# Sequence changes in a nanobody against a cupin barrel protein

The target is a Cupin 2 conserved barrel domain-containing protein from unclassified Betaproteobacteria.

Target sequence: MGSGLQIIRREQSARSRQHRGIFSQVIYERDGLEILHTEMESGSVFDSQEFGDFSAAHYVIEGTPVFRQLHERADLMPGDSIVFLDQNAYTISNGAPDRSVFLSVLFKPCAAQLESNQLATKETLA

Starting nanobody, numbered sequentially along the chain: DVQLQESGGGLVQAGGSLRLSCAASGSINSFDITGWWRQAPGKEREFVARIVDGEDTALADSVKGRFTISIDSAENTLALQMNRLKPEDTAVYYCFAVDSRLYWGQGTQVTVSS

All structures and shifts in binding described here are computed predictions, not measurements.

1. V98L, in CDR3, gives much lower predicted affinity than the starting design, which remains the reference. Binder Val98 rests against target Val45 and Thr91, whereas the leucine variant cannot be placed reliably on the target. The space there may be too tight for a longer side chain.

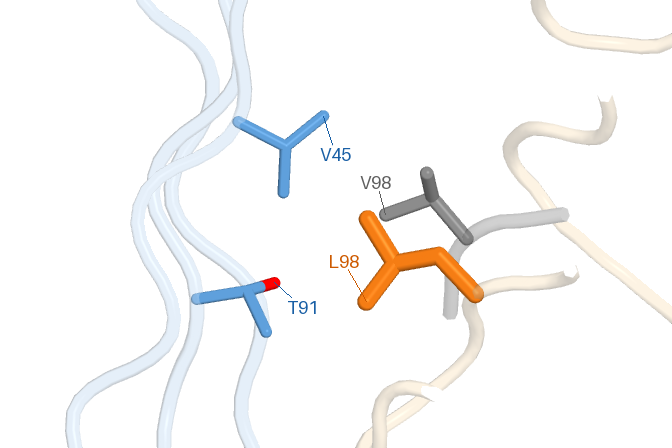
V98L beside target Val45 and Thr91, with the old side chain gray, the new one orange and target residues blue. In every panel, a dashed line is a polar contact in that particular model; the text counts only contacts that most of the models share.

2. With I33L/R101F/L102Y, predicted affinity falls sharply. In the reference, CDR1 residue Ile33 grazes target Ser93 and Gly95. In CDR3, Arg101 forms a salt bridge to target Asp47 and a hydrogen bond to Gln49, while Leu102 lies against target Val45 and Asp47. The variant has no dependable pose, and no single change can be blamed.

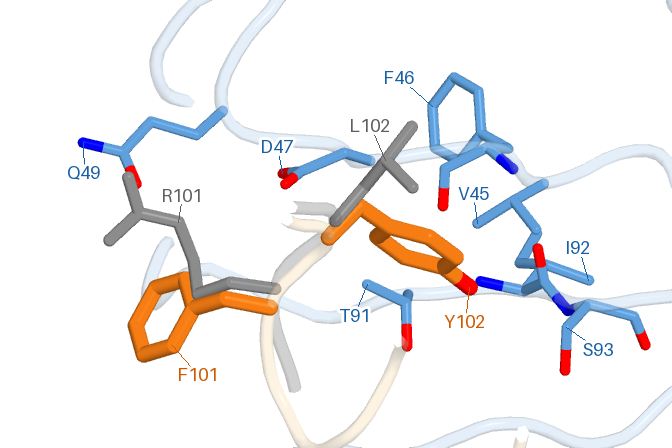
L102Y and R101F, superimposed on the reference pose, near target Val45, Asp47 and Gln49.

3. Predicted affinity rises with S100Y, which becomes the reference. The CDR3 tyrosine keeps the serine's contacts with target Arg68, Gln69 and Leu70 and also reaches Ala89. Its ring plausibly helps by covering more of this surface.

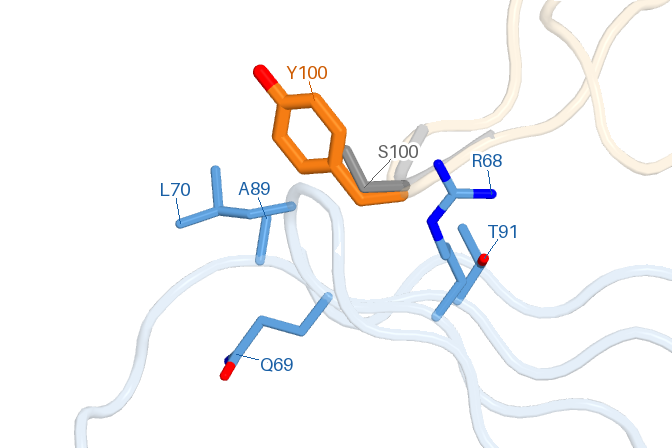
S100Y with target Arg68, Gln69, Leu70 and Ala89.

4. For D99E/Y100F, predicted affinity is far lower. The changes lengthen binder Asp99, whose backbone hydrogen-bonds to target Thr91, and remove the hydroxyl from binder Tyr100. Both are chemically conservative, yet the modelled complex is too uncertain to show what they disturb.

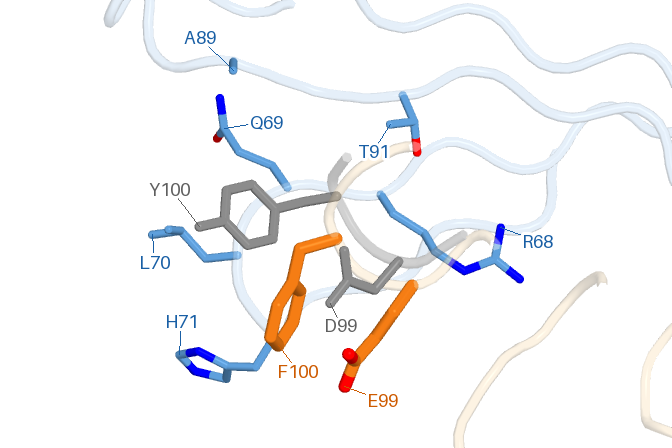
Y100F and D99E near target Arg68, Leu70, Ala89 and Thr91.

5. N29D/I33M/Y100A raises predicted affinity greatly, and all three changes carry forward. In CDR1, position 29 makes no lasting contact in either form, but Met33 settles against target Gly43. Binder Ala100 keeps target Gln69 and Leu70 while giving up Arg68 and Ala89. Framework Trp37 gains a hydrogen bond to the backbone of target Gly43 and contact with Ser44. A closer fit around Gly43 may explain the gain, although this trial does not separate the changes.

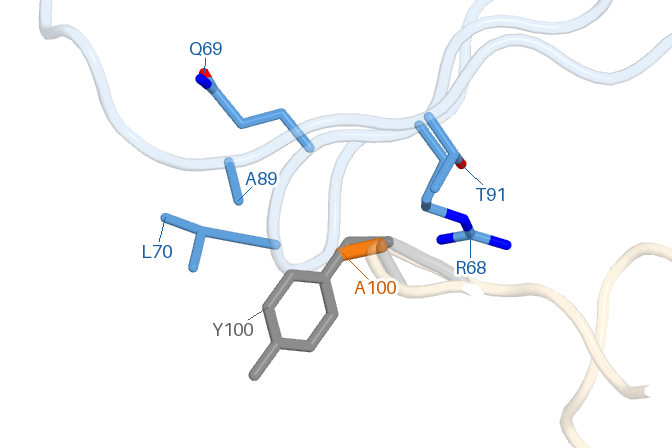
Y100A with target Arg68, Gln69, Leu70 and Ala89.

6. L102K makes predicted affinity fall steeply. The lysine still lies against target Val45 and Asp47 and forms a salt bridge to Glu50, but it sits near the target's positive Arg20 and loses the backbone hydrogen bond to Asp47. The salt bridge from binder Arg101 and the hydrogen bond from binder Trp37 also disappear. Repulsion and these losses apparently outweigh the new ion pair.

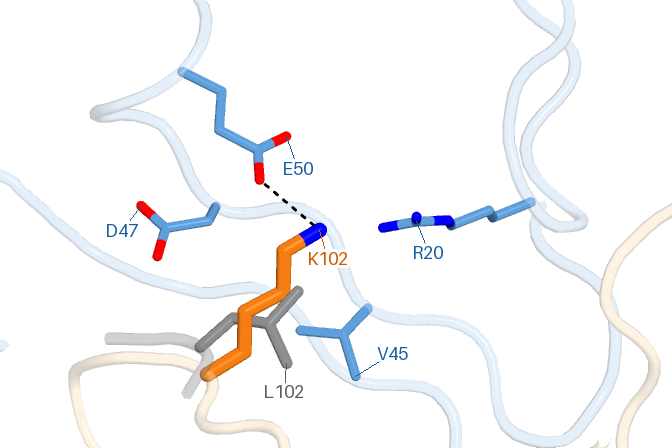
L102K among target Arg20, Val45, Asp47 and Glu50.

7. The reversion M33I leaves predicted affinity much lower. Isoleucine gives up the contact with target Gly43 and only brushes Ser93 and Gly95, while binder Trp37 loses both interactions gained in trial 5. This single change shows that Met33 matters to the reference, perhaps because its flexible, unbranched chain reaches the surface that a glycine leaves open.

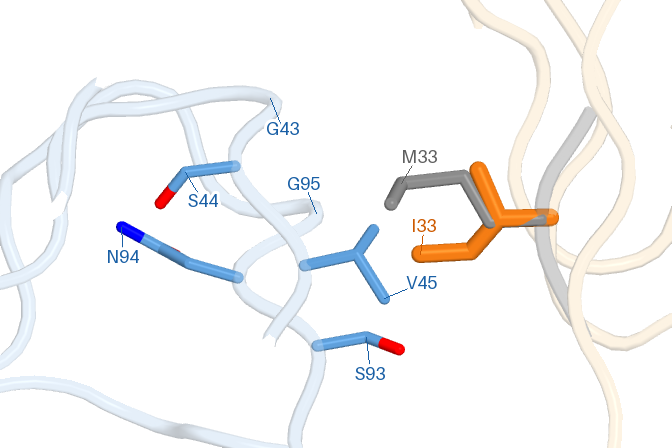
M33I with target Gly43, Ser44, Ser93 and Gly95.

8. Predicted affinity falls a long way with D32N/F96V. Asp32 in CDR1 forms salt bridges to target Arg68 and Arg73; neutral asparagine offers only hydrogen bonds to Arg68 and Ser93. In CDR3, Val96 loses the phenylalanine's faint contact with target Gly43 and Val45. Binder Trp37 also lets go of target Gly43 and Ser44, and binder Arg101 loses its salt bridge. Removing a negative charge beside two arginines is a likely cause, though it is not tested alone.

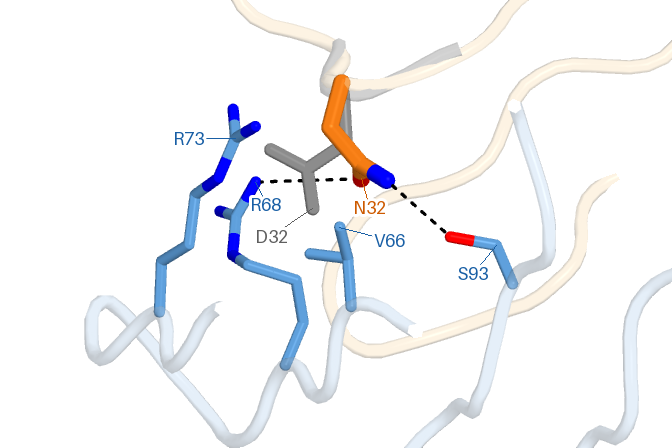
D32N with target Arg68, Arg73 and Ser93.

9. D99E/A100G results in far lower predicted affinity. Binder Glu99 lacks the backbone hydrogen bond to target Thr91, and Gly100 merely skims that threonine, leaving target Gln69 and Leu70. Binder Val98 also loses Thr91, and binder Asp32 moves against target Arg68 but loses its salt bridge to Arg73. Glycine may loosen the loop, but D99E, shared with trial 4, could equally be responsible.

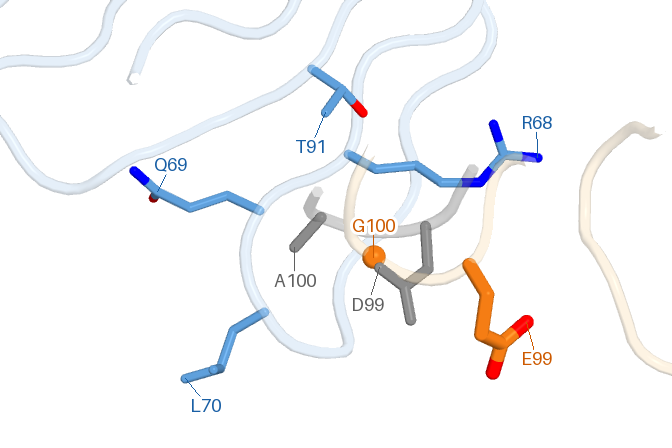
A100G and D99E near target Gln69, Leu70 and Thr91.

10. Predicted affinity is lower with F96W/V98T. Binder Trp96 makes fuller contact with target Val45 than phenylalanine does, while Thr98 keeps target Val45 but loses Thr91. Threonine resembles valine in shape, so its polar hydroxyl may be the cost, although the bulkier tryptophan cannot be excluded.

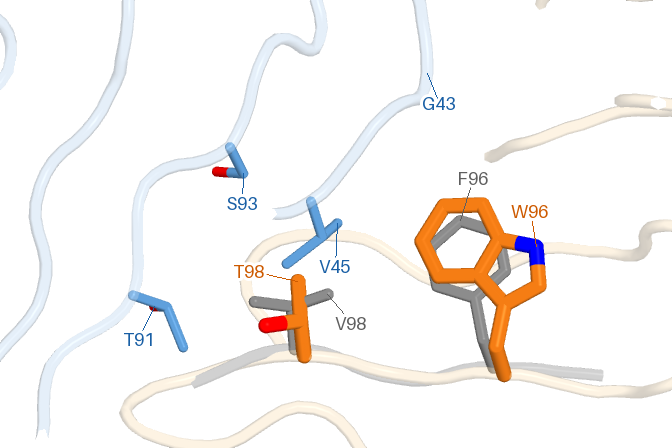
V98T and F96W with target Gly43, Val45 and Thr91.

11. D53G leaves predicted affinity essentially unchanged, and the reference stands. Glycine removes the salt bridge between this CDR2 position and target Arg73. That pair seems to add little, possibly because binder Asp32 already engages the same arginine.

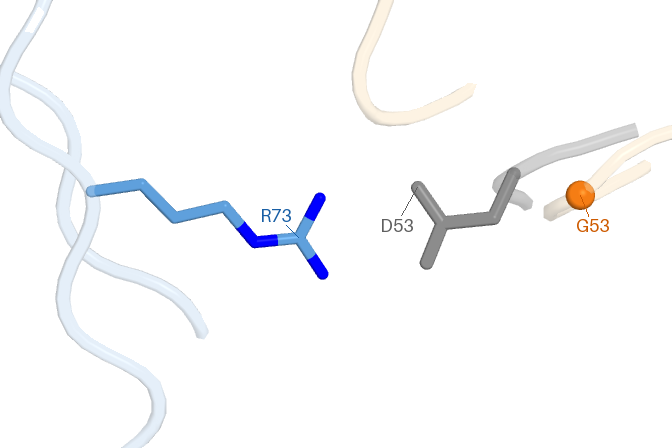
D53G beside target Arg73.

12. With R50S/A58I, predicted affinity is higher, and this CDR2 pair enters the reference. Ser50 gives up the arginine's contact and hydrogen bond with target Gly95, and Ile58 now rests on that glycine, which alanine did not reach. Framework Arg45 no longer holds its charge close to target Arg20, though binder Trp37 loses its links to target Gly43 and Ser44. New nonpolar contact and reduced repulsion may both contribute.

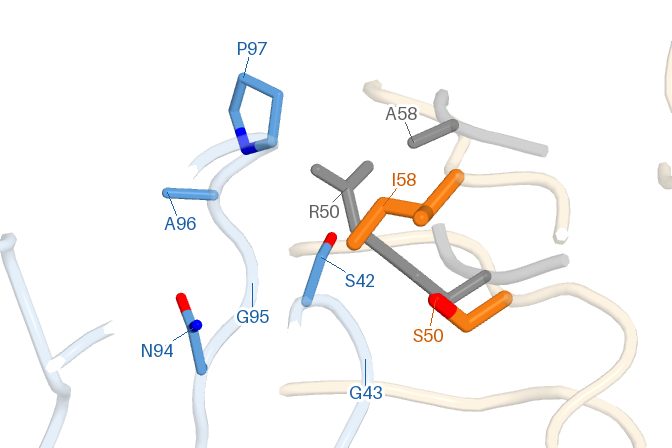
A58I and R50S near target Asn94, Gly95 and Ala96.

13. L102Y lowers predicted affinity markedly. Tyrosine preserves the contacts with target Val45 and Asp47, including the backbone hydrogen bond, so these do not explain the drop. The cost may be indirect: binder Arg45 stops resting against target Arg20, and their positive charges come close again.

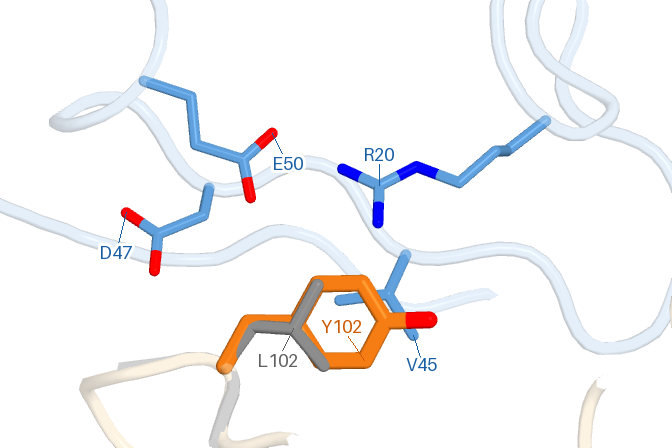
L102Y with target Arg20, Val45, Asp47 and Glu50.

14. Predicted affinity holds about level with F96M/R101N, which is not kept. Binder Met96, like phenylalanine, hardly meets target Val45. Asn101 retains a hydrogen bond to target Gln49 but loses the salt bridge to Asp47, and binder Leu102 loses its backbone bond there. New contacts from binder Trp37 and Ala100, to target Ser44 and Arg68 respectively, may compensate.

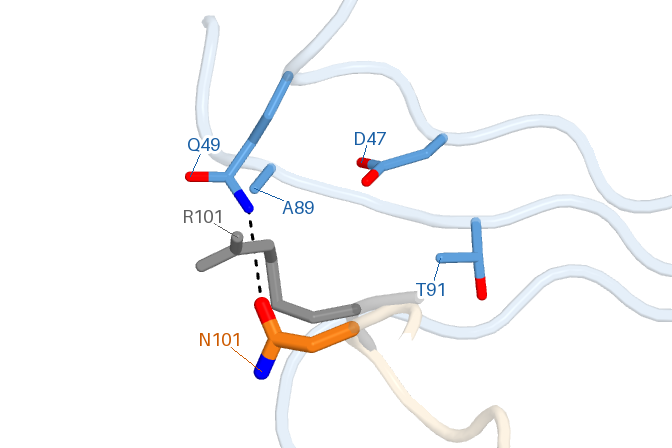
R101N with target Asp47 and Gln49.

15. A100F/R101K/L102H brings a large fall in predicted affinity. Binder Phe100 adds contact with target Arg68, and His102 keeps the leucine's contacts. Lys101, although still positive, loses the arginine's bonds to target Asp47 and Gln49. The charge of binder Arg45 again approaches target Arg20. Either effect could contribute, and the changes are not separated.

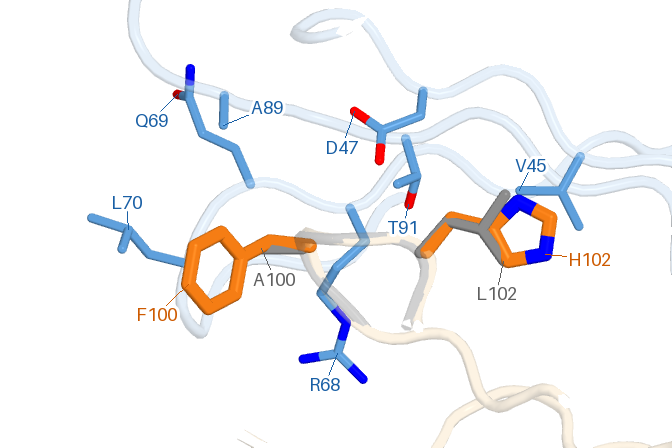
A100F and L102H near target Val45, Asp47, Arg68 and Leu70.

16. For D53G/A100P, predicted affinity is much lower. D53G again removes the salt bridge to target Arg73, but it is neutral alone in trial 11, which points to the proline. Pro100 touches target Arg68 and Leu70 and makes a backbone hydrogen bond to Thr91. Meanwhile binder Val98 and Asp99 lose that threonine, and Leu102 no longer packs against target Asp47. The rigid ring probably reshapes CDR3.

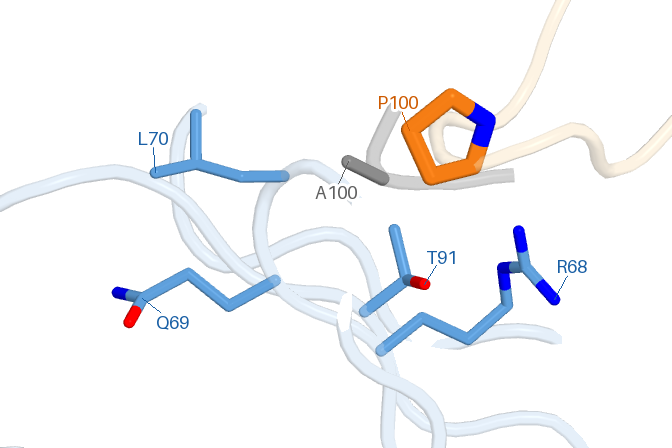
A100P with target Arg68, Gln69, Leu70 and Thr91.

17. I58Y makes no appreciable difference to predicted affinity, so isoleucine stays. The tyrosine lies on target Pro97 instead of Gly95. Binder Met33 gains contact with target Asn94, and binder Trp37 meets target Gly43 and regains its hydrogen bond. These additions bring no net benefit, suggesting that the two arrangements are comparable.

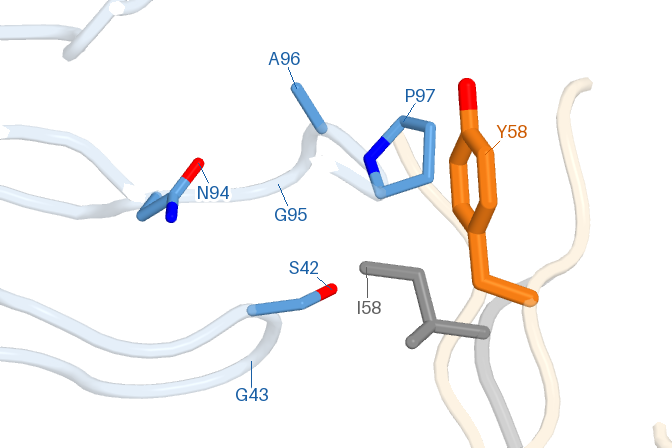
I58Y near target Gly43, Asn94, Gly95 and Pro97.

18. Predicted affinity falls heavily with F96W/R101Q/L102G. Binder Trp96 leans on target Val45, and Gln101 keeps a hydrogen bond to target Gln49 without the salt bridge to Asp47. Gly102 retains its backbone bond but has no side chain to cover target Val45 and Asp47. The charges of binder Arg45 and target Arg20 also draw close. Since trial 14 tolerates a neutral amide at 101, the missing leucine is a plausible cause, though Trp96 may share the blame.

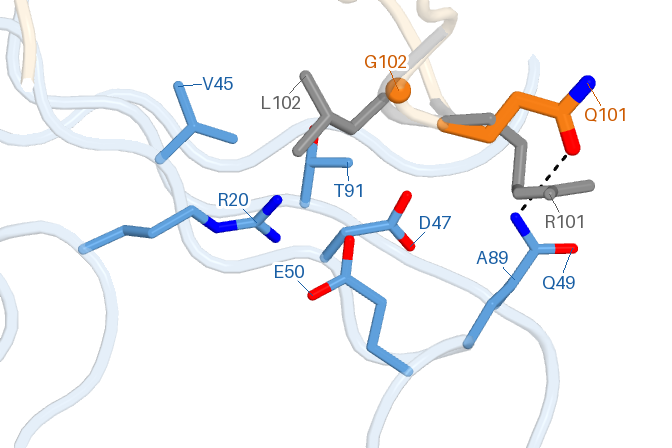
L102G and R101Q with target Arg20, Val45, Asp47 and Gln49.

19. With V52L/D53N/L102V, predicted affinity is about the same, and the reference is retained. In CDR2, Leu52 stays on target Gly95, and Asn53 replaces the salt bridge to target Arg73 with a hydrogen bond. Binder Val102 reproduces the leucine's contacts, suggesting that a smaller aliphatic residue can serve. Binder Met33 and Trp37 gain the same contacts as in trial 17, while Ala100 loses target Gln69.

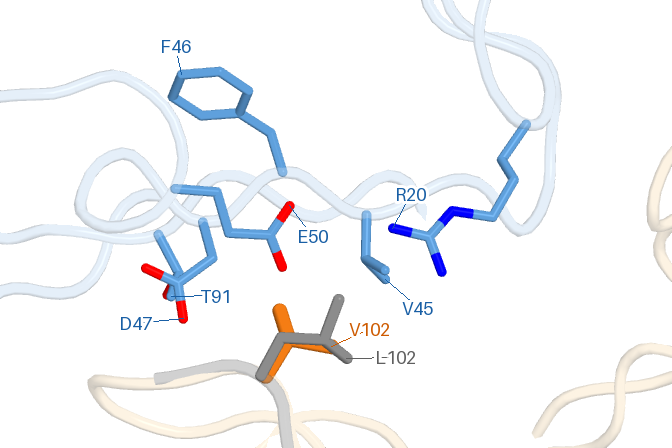
L102V with target Arg20, Val45 and Asp47.

The best design overall is the reference from trial 12. It carries N29D/I33M/R50S/A58I/S100A, has a confidently modelled interface, and shows much higher predicted affinity than the starting nanobody.

Final sequence: DVQLQESGGGLVQAGGSLRLSCAASGSIDSFDMTGWWRQAPGKEREFVASIVDGEDTILADSVKGRFTISIDSAENTLALQMNRLKPEDTAVYYCFAVDARLYWGQGTQVTVSS

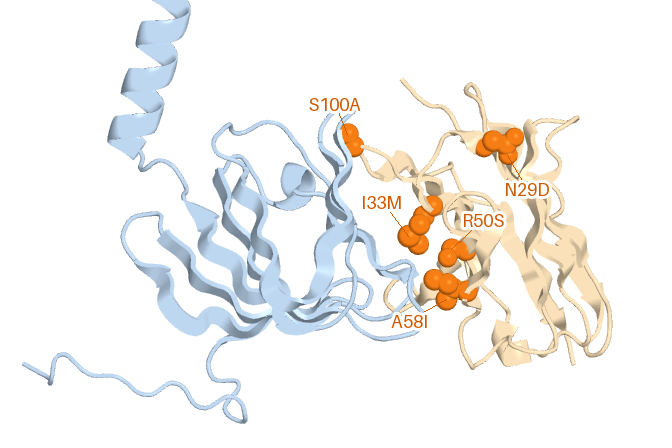
The whole final complex, with the target pale blue, the binder pale orange and side chains that differ from the start as orange spheres.

Against this target, the predictions favor methionine at binder position 33, lying on target Gly43, and probably an acidic residue at 32, paired with target Arg68 and Arg73. In CDR3 they favor valine at 98 against target Val45 and Thr91, aspartate at 99 with its backbone bond to that threonine, and a modest aliphatic side chain at 102, leucine or perhaps valine, over target Val45 and Asp47. Alanine suffices at 100, although tyrosine also improves on serine. In CDR2, serine at 50 is favored together with isoleucine or tyrosine at 58. The framework completes the modelled interface, with Phe47 on target Gly43 and Trp37, Arg45 and Trp104 on target Arg20.

Not every salt bridge appears necessary: the one from binder position 53 is dispensable, and the one from 101 can be lost in at least one setting. The predictions most clearly disfavor leucine at 98, isoleucine at 33, and lysine or tyrosine at 102. Less directly, they argue against glutamate at 99, proline or glycine at 100, glycine at 102, and any arrangement that brings positive charge close to that of target Arg20.